# Substitutions in an antibody Fv designed against YqfC

The starting design is an antibody Fv that sits with both chains against sporulation protein YqfC from Oscillospiraceae, or possibly a single domain of it. Nothing here is measured: the structures and the effects of substitutions are all computed.

Target: MNRRRPAGKKAEKKPFRLLVDTQKLAQSAHLTDSRIEILGNTEAVVEGCKGVLEYDENVIVLNLGKMSVKFEGEDLSLKCMNDSDAVVEGVFVSIEYLR

Starting design: VH: EVKLEESGGGLVQPGGSMKLSCAASGFDFGVLPFDWVRQSPEKGLEWVAEIRGKSSNYAIHYAESVKGRFTVSRDDSKSSVYLQMNSLRAEDTGIYYCSGLDLDYWGQGTLVTVSA VL: QVVLTQSPGIMSASPGEKVTITCSASSSVGYMYWFQQKPGTSPKLWIYSTSNLMSGVPARFRGSGSGTSYSLTISRMEAEDAATYYCQQYYDNYYTFGGGTKLEIK

This is the structural model for those sequences.
């Protein structure tokens, strides 16, 4: 079975709600400053990325320092734009900060 | 900083065997996918093999042209990826690149020459 | 497997000239990727997901297309753009590349 994004347009059948606010998380005394810019449900620009903890077409987990962010969805992929910035693409179902 | 470095290339006779190595440094390599891609003047760029990371149960895929002759593997404790090449043919001649994160990062390549 | 056919195989352009390189797929694909390669170096991912420029890629580059027809465009050729360009796609656990377009500066 093909585990990577197939030819054609992305599947957008699942409704979701993105409730991501890195400033709220950074306001705790234990969080490293980071920024996530979410464009619809298909693209997120992540600043302050220190590494990749999980990488799969349905789950990407990025290390932001003292915390991590988990993207769940379909056809997920990552492009590293520079040493600390990355772009996550795909069809997002959920985005969750992890301690 | 992510770096990939291939080694193990050289001259080999048709029917022979050779093992390539790719040393990786930077990200946590157990979760990342890696690929082998080769290049020749006659065929340009040609994907050879993929090995996925732990999250994908280390799934492996091969180009049809090498299936049954080549074996890709990884040793996450050594941050290394390998390509065992058997039953080599003249058309396997080329520069072999190790590539990471779905062809985002590339090493410098190692030359493999299959010639009588 | 999806076969990618690039056109032209080789071309020359004068500085400031618009350049268009095409990539035709044997069946519909969702996204096209483009690599730039200069002699003696490894390929560099240049354009990802059809139209997105990698960091450091000049804004004069543009990727476009859908289905079976994709293109890389340089709005105004610069000497540093002389290189070989490859299109690439991924489908059913299989990568394929186009045959390459060697772009030379006049």
């Amino acid at each position: 079975m093909n585990r990577r994004r197939p030819a054609g347009k992305k599947a957008e059948k699942k409704p979701f709600r993105l409730l991501v606010d890195t400033q709220k998380l950074a306001q705790s005394a234990h969080l490293t400053d980071s920024r996530i810019e979410i464009l619809g449900n298909t693209e997120a620009v992540v600043e302050g990325c220190k590494g990749v903890l999980e990488y799969d077409e349905n789950v990407i987990v990025l290390n932001l320092g003292k915390m991590s962010v988990k993207f769940e969805g379909e056809d997920l992929s990552l492009k590293c734009m520079n040493d600390s910035d990355a772009v996550v693409e795909g069809v997002f179902v959920s985005i969750e900060y992890l301690r | 900083e992510v770096k990939l470095e291939e080694s193990g290339g050289g001259l080999v006779q048709p029917g022979g065997s050779m093992k390539l190595s790719c040393a990786a440094s930077g990200f946590d390599f157990g979760v990342l996918p890696f690929d082998w891609v080769r290049q020749s003047p006659e065929k340009g760029l040609e994907w050879v093999a993929e090995i996925r990371g732990k999250s994908s149960n280390y799934a492996i895929h091969y180009a049809e042209s090498v299936k049954g002759r080549f074996t890709v593997s990884r040793d996450d404790s050594k941050s290394s990826v390998y390509l065992q090449m058997n039953s080599l043919r003249a058309e396997d001649t080329g520069i072999y690149y190790c590539s990471g994160l779905d062809l985002d990062y590339w090493g410098q390549g190692t030359l493999v020459t299959v010639s009588a | 497997q999806v076969v990618l056919t690039q056109s032209p195989g080789i071309m020359s352009a004068s500085p400031g000239e618009k350049v268009t390189i095409t990539c035709s797929a044997s069946s519909s694909v969702g996204y096209m990727y483009w690599f730039q390669q200069k002699p003696g170096t490894s390929p560099k991912l240049w354009i990802y997901s059809t139209s997105n420029l990698m960091s450091g890629v000049p804004a004069r580059f543009r990727g476009s297309g859908s289905g079976t027809s994709y293109s890389l465009t340089i709005s105004r050729m610069e000497a540093e753009d002389a290189a070989t360009y490859y299109c690439q796609q991924y489908y059913d656990n299989y990568y394929t590349f186009g045959g390459g377009t060697k772009l030379e500066i006049k």

Numbering runs sequentially along each chain. Binder residues are marked heavy or light, and all others belong to the target.

The heavy chain covers the target strand from V52 to D56, with heavy P33, L101 and D102 gathered around Y55. CDR-H3 also hydrogen-bonds to the backbone at K79 and C80. The light chain lies over K79, M81 and E89 and reaches R4 and K10 in the basic N-terminal segment. Each variant is built on the baseline, the best design up to that point.

## Light Y95L

Light Y95, in CDR-L3, has no consistent contact with the target. Once it becomes leucine, the predicted interaction is severely undermined, and the complex cannot be placed with confidence. The contacts do not explain this, though the ring may support the loop or the pairing of the chains.

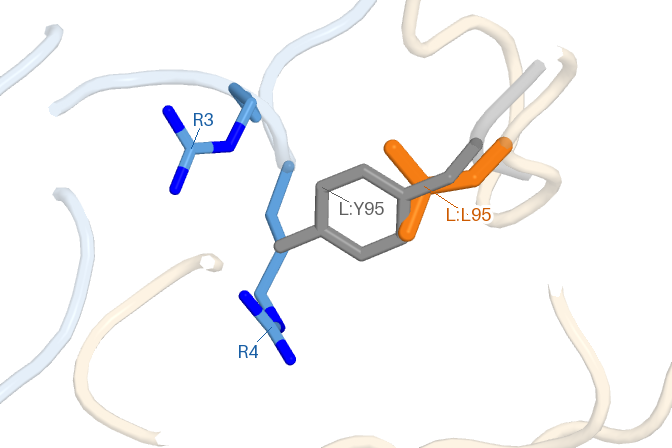
Light Y95L near target R3 and R4, with the old side chain gray, the new one orange and the target's residues blue. Here and below, any dashes link polar atoms that lie close in one sampled model; the text goes by what most predictions agree on, which may be fewer bonds.

## Heavy R52N/light Y31A

Heavy R52 in CDR-H2 sits close to the like-charged R4, while light Y31 in CDR-L1 lies against K10 and hydrogen-bonds to it. The variant is expected to lose much of its affinity. No reliable pose emerges. Any relief of charge repulsion seems outweighed, but either substitution could be responsible.

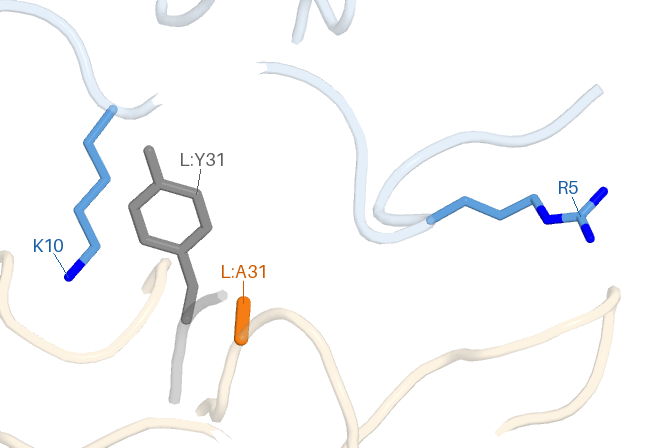
Light Y31A with target R5 and K10.

## Heavy L101R/light Y31F

Heavy L101 in CDR-H3 rests on Y55, and light Y31 again gives up the hydroxyl available to K10. The result is a large predicted affinity loss, with no dependable placement. A long, charged arginine may fit poorly where leucine made a nonpolar contact, although the pair does not isolate that effect.

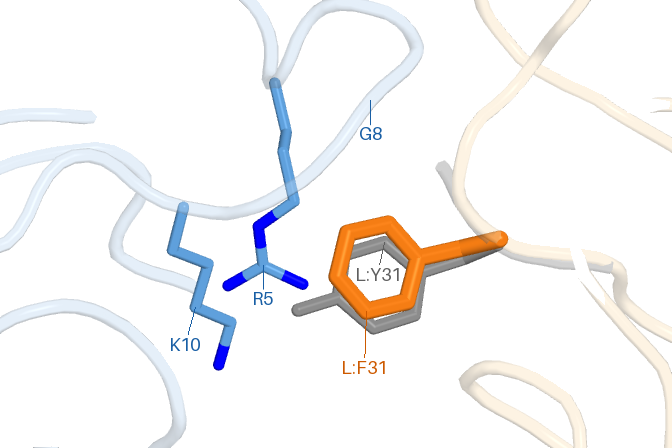
Light Y31F, laid onto the earlier design's pose, with target R5, G8 and K10.

## Light G30D/N52Y

Light G30 in CDR-L1 only grazes G8, and light N52 in CDR-L2 hydrogen-bonds to E89. Together, the substitutions yield a looser predicted binder whose pose is uncertain. Aspartate could restrict a loop that needs glycine's flexibility, or tyrosine could be too bulky to replace the small polar amide.

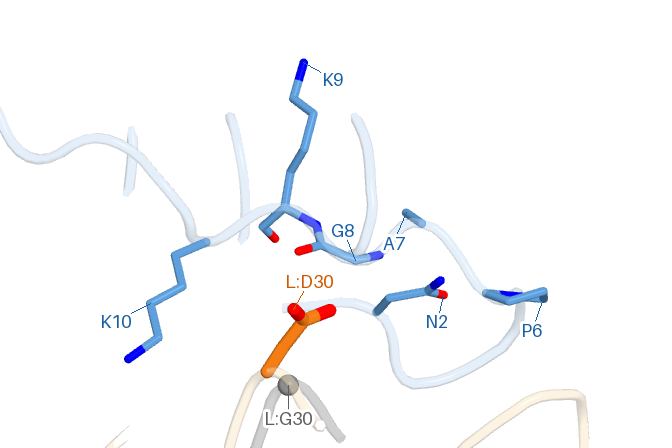
Light G30D with target N2 and the stretch from P6 to K10.

## Light Y33F

Light Y33 in CDR-L1 makes only marginal contact with K79. In predicted affinity, the variant is probably indistinguishable from the baseline. Phenylalanine brushes K79 in the same way, and heavy L101 picks up C80. The hydroxyl appears to contribute little in this pose, and the starting design remains the baseline.

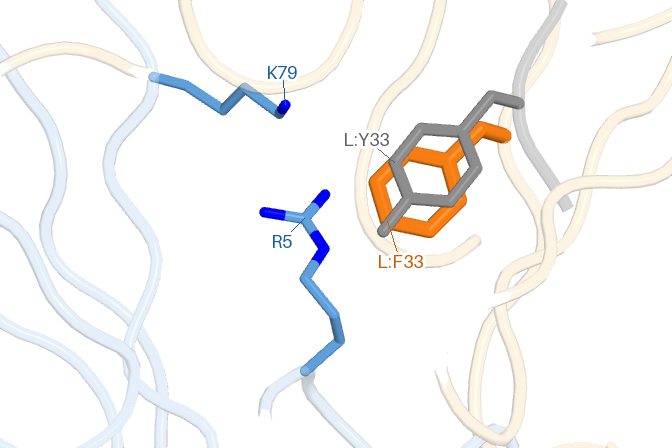
Light Y33F with target R5 and K79.

## Light Y31R

Here light Y31, the partner of K10, is changed on its own. The variant is predicted to be the stronger binder by a wide margin and becomes the baseline.

The pose shifts. Light R31 leaves K10 and just reaches E89 and G90. Light Y33 now lies against K79 and hydrogen-bonds to E89, heavy V31 gains Y55, and light Y48 loses E89. A positive side chain plausibly prefers the neighbourhood of E89 to the basic N-terminus, but its own contacts are so slight that the benefit probably comes from reseating the whole Fv. The K10 contact is evidently dispensable.

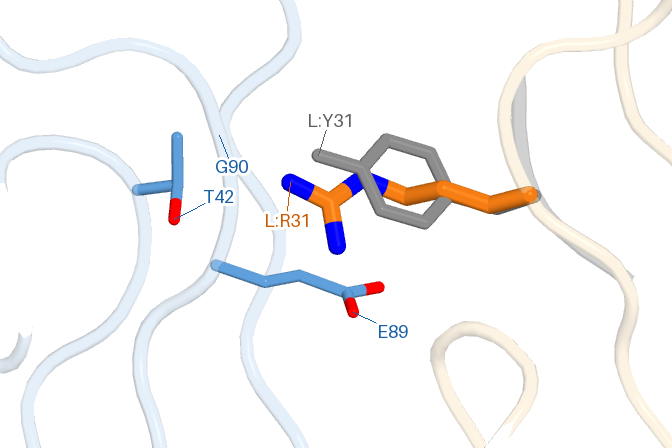
Light Y31R with target T42, E89 and G90, the old binder laid onto the new pose.

## Heavy P33L

Heavy P33 in CDR-H1 sits against Y55. With leucine there, the modelled interaction is greatly weakened and no trustworthy pose remains. Proline offers a compact nonpolar surface and constrains the backbone, so leucine may crowd Y55, loosen the loop, or both.

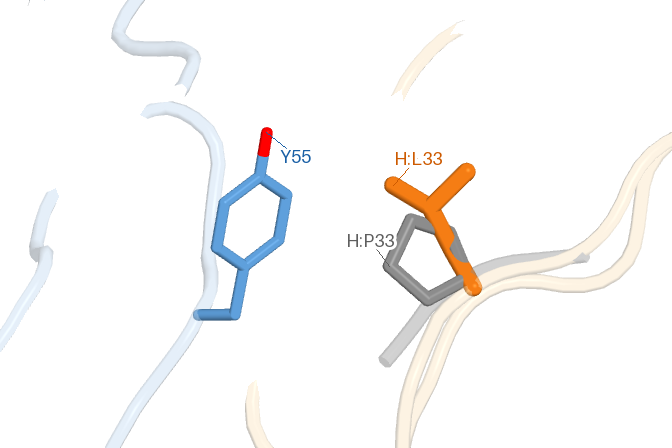
Heavy P33L, laid onto the earlier design's pose, with target Y55.

## Heavy V31G

Heavy V31 in CDR-H1 lies along V52, L53, E54 and Y55. The glycine variant is expected to lose affinity sharply, and its placement is unresolved. Removing the side chain probably strips away the surface that covers this strand while making the loop more flexible.

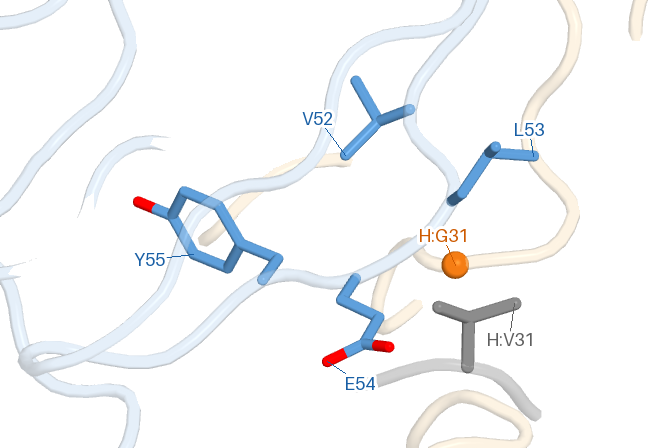
Heavy V31G with target V52, L53, E54 and Y55.

## Heavy S56N/D104H

Heavy S56 in CDR-H2 hydrogen-bonds to D56. Heavy D104 in CDR-H3 contacts K79 and bonds to the C80 backbone. The pair brings a steep drop in predicted affinity and leaves no convincing pose. Both short polar side chains become larger, and histidine also removes a negative charge beside K79, so either site could account for the loss.

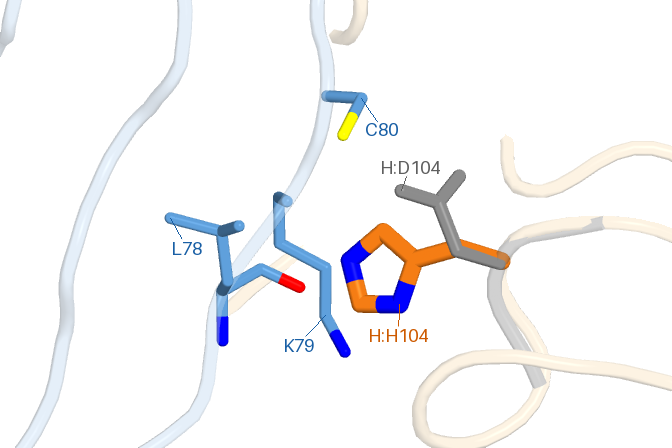
Heavy D104H, laid onto the earlier design's pose, with target L78, K79 and C80.

## Light Y90K

Light Y90 in CDR-L3 lay against R4 at the start but now only skims E57. Lysine here yields a tighter predicted binder and is carried forward. The pose shifts again, and light K90 has no persistent target contact. Extra positive charge might suit the acidic region around E57, but no direct interaction explains the gain.

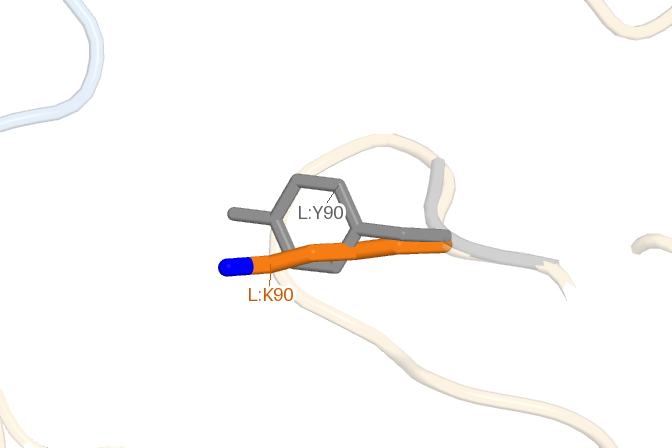
Light Y90K, the old binder laid onto the new pose, with no target residue close enough to be drawn.

## Light Y48M/S49F

Light Y48, a framework residue, covers K79, M81 and V87, and light S49 in CDR-L2 hydrogen-bonds to E89. The variant probably binds more loosely than the baseline in the model. Methionine reaches the same residues as tyrosine, while phenylalanine lies against E89 without bonding to it. Losing the broad tyrosine ring or putting a bulky hydrophobe beside a carboxylate could each be costly.

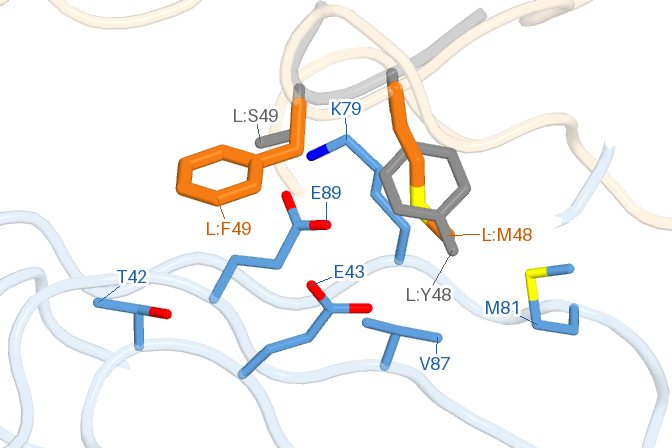
Light Y48M/S49F with target T42, E43, K79, M81, V87 and E89.

## Heavy S55T/light S49P

Heavy S55 in CDR-H2 hydrogen-bonds to the Y55 backbone, and light S49 to E89. The variant is predicted to be neither stronger nor weaker, and the baseline stands.

Threonine keeps the backbone bond and adds contact with E54, while proline rests on E89. Heavy S56 gains a bond to the Y55 backbone, but heavy V31 loses E54 and Y55. These changes may offset one another. The serine bond to E89 looks nonessential, so its loss alone is an unlikely explanation for the previous variant.

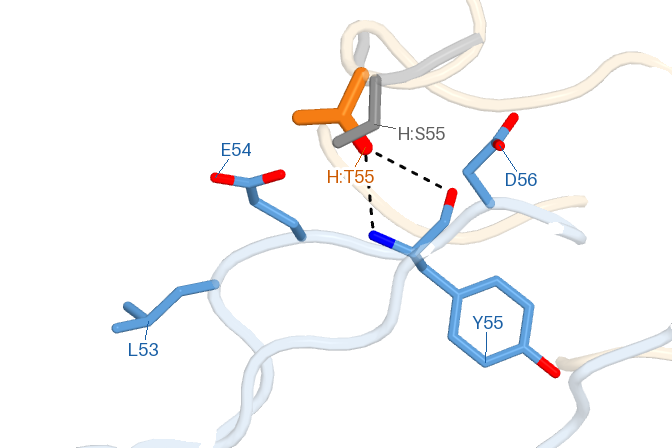
Heavy S55T with target L53, E54, Y55 and D56.

## Heavy V31P

Heavy V31, which spans V52 to Y55, now becomes proline. The modelled interaction is preserved at about the baseline level, and valine stays. Proline keeps V52, L53 and E54 while giving up Y55. Set beside the glycine result, this suggests that the position needs a compact nonpolar side chain, which need not be valine.

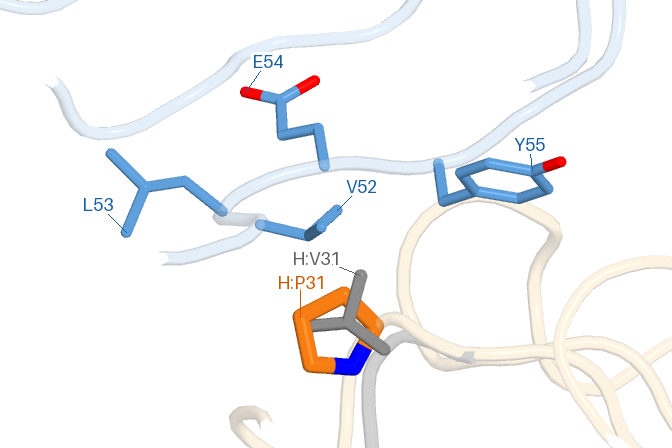
Heavy V31P with target V52, L53, E54 and Y55.

## Heavy D102N/light R31D

Heavy D102 in CDR-H3 lies against Y55 and hydrogen-bonds to it, and also makes a backbone bond with K79. Light R31 by now bonds to the D75 backbone. The variant is expected to lose a great deal of affinity, and no pose is well supported. Asparagine is a weaker acceptor than aspartate, and reversing the charge of light R31 puts an acid near D75 and E89. Both are plausible causes.

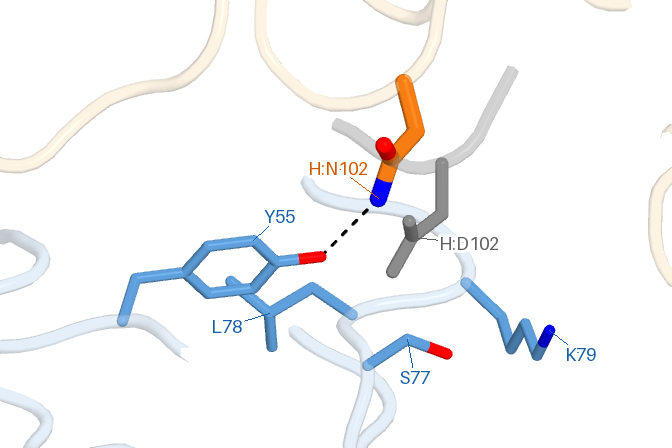
Heavy D102N with target Y55, S77, L78 and K79.

## Heavy D102E/light V29D

Heavy D102 links Y55 and K79, whereas light V29 in CDR-L1 has no regular target contact. This pair gives a predicted affinity gain and becomes the baseline.

Glutamate retains the aspartate's interactions, light D29 stays out of contact, and heavy L101 gains C80. The longer acid may let CDR-H3 settle more closely while still accepting a bond from Y55. An indirect effect of light V29D is also possible, so neither can take sole credit.

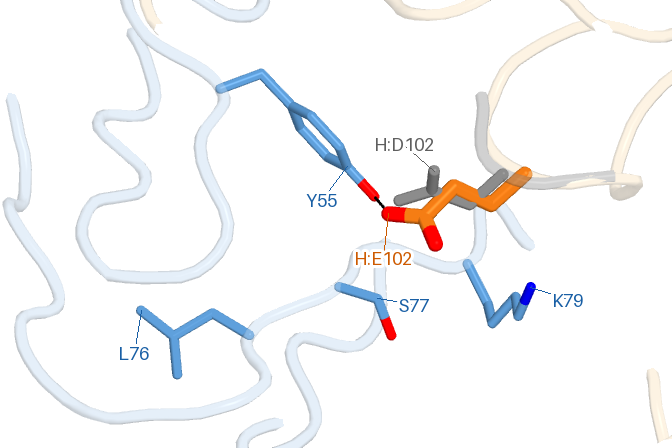
Heavy D102E with target Y55, L76, S77 and K79.

## Heavy Y105R

Heavy Y105 in CDR-H3 leans on C80. Arginine yields a binder predicted to be equivalent to the baseline and is not retained. It keeps that contact and adds a hydrogen bond to the C80 backbone. The new bond may merely pay for the lost ring and the cost of ordering a flexible side chain.

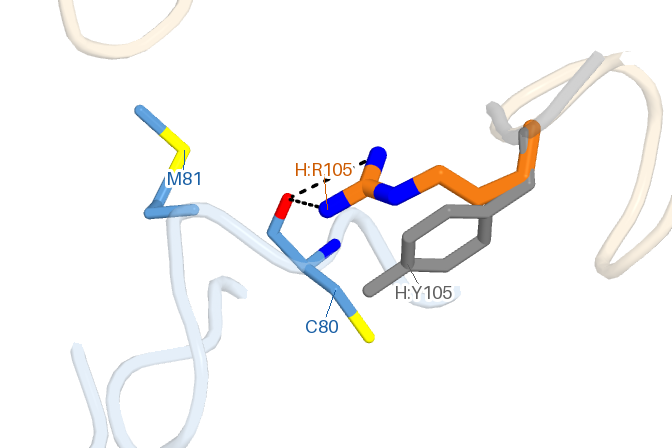
Heavy Y105R with target C80 and M81.

## Heavy L101V

Heavy L101 now touches Y55, L78 and C80. With valine, predicted affinity is probably no different, and leucine stays. The shorter side chain holds only Y55, and heavy V31 loses E54 and Y55. Nonpolar contact with Y55 may be what matters most at this position, which would also fit the earlier pair containing arginine.

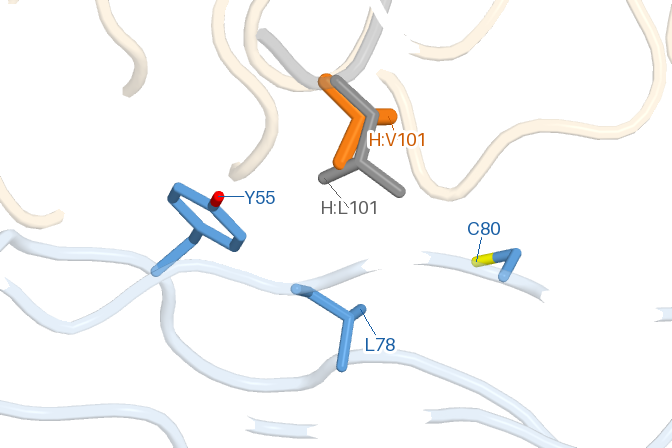
Heavy L101V with target Y55, L78 and C80.

## Heavy S56N/light Y33E

Heavy S56 hydrogen-bonds to D56, and light Y33 lies across K79 and E89, bonding to the latter. The variant is predicted to be by far the weaker binder.

Asparagine touches D56 without the bond, and light E33 makes no lasting contact. Heavy E102 and D104 lose their K79 interactions, and light R31 releases D75. New contacts from light Y48 to E89 and light K90 to R3 do not compensate. Repulsion between light E33 and E89 is a reasonable suspect, but heavy S56N appears in two strongly unfavorable pairs and is never tested alone.

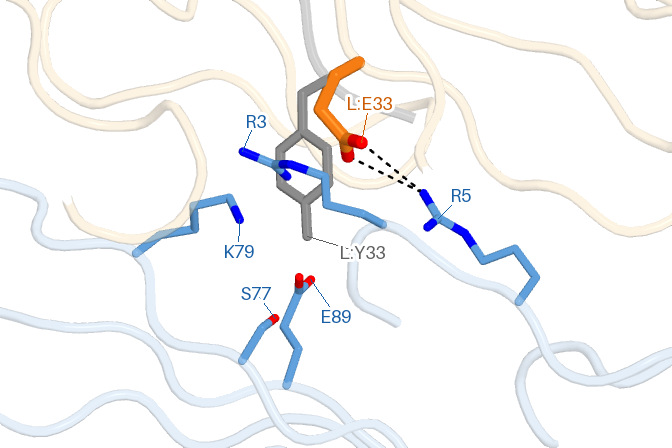
Light Y33E with target R3, R5, S77, K79 and E89.

## The resulting design

The best design carries heavy D102E and light V29D/Y31R/Y90K. It has a confidently modelled interface and is predicted to bind far better than the start.

Final design: VH: EVKLEESGGGLVQPGGSMKLSCAASGFDFGVLPFDWVRQSPEKGLEWVAEIRGKSSNYAIHYAESVKGRFTVSRDDSKSSVYLQMNSLRAEDTGIYYCSGLELDYWGQGTLVTVSA VL: QVVLTQSPGIMSASPGEKVTITCSASSSDGRMYWFQQKPGTSPKLWIYSTSNLMSGVPARFRGSGSGTSYSLTISRMEAEDAATYYCQQKYDNYYTFGGGTKLEIK

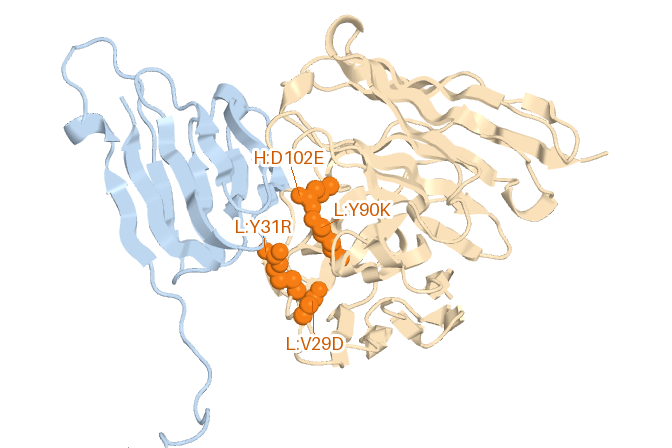
The whole final complex, with the target pale blue, the binder pale orange and the side chains that differ from the start as orange spheres.

## What the target wants

The predictions favor a binder centred on Y55 and its strand, together with the surface around K79, C80, M81 and E89. Contacts with the basic N-terminus appear expendable.

Around Y55, they favor compact nonpolar side chains: valine or proline at heavy 31, proline at heavy 33, and leucine or valine at heavy 101. An acid at heavy 102 bonds to Y55, heavy D104 engages K79 and the C80 backbone, and heavy S56 bonds to D56, though the evidence for these comes from paired substitutions. Heavy 105 accepts tyrosine or arginine.

On the light chain, the clearest preference is arginine at position 31, near D75 and E89. Lysine at light 90 helps without a direct contact. Tyrosines at light 33 and 48 cover K79 and its neighbours, and the Y33 hydroxyl, dispensable in the starting pose, bonds to E89 in the final one.

The predictions argue against heavy V31G, heavy P33L and light Y95L, even though the last has no evident interface role. More tentatively, they disfavor acids at light 31 or 33, arginine at heavy 101, and bulkier residues at heavy 56 or in CDR-L2 beside E89.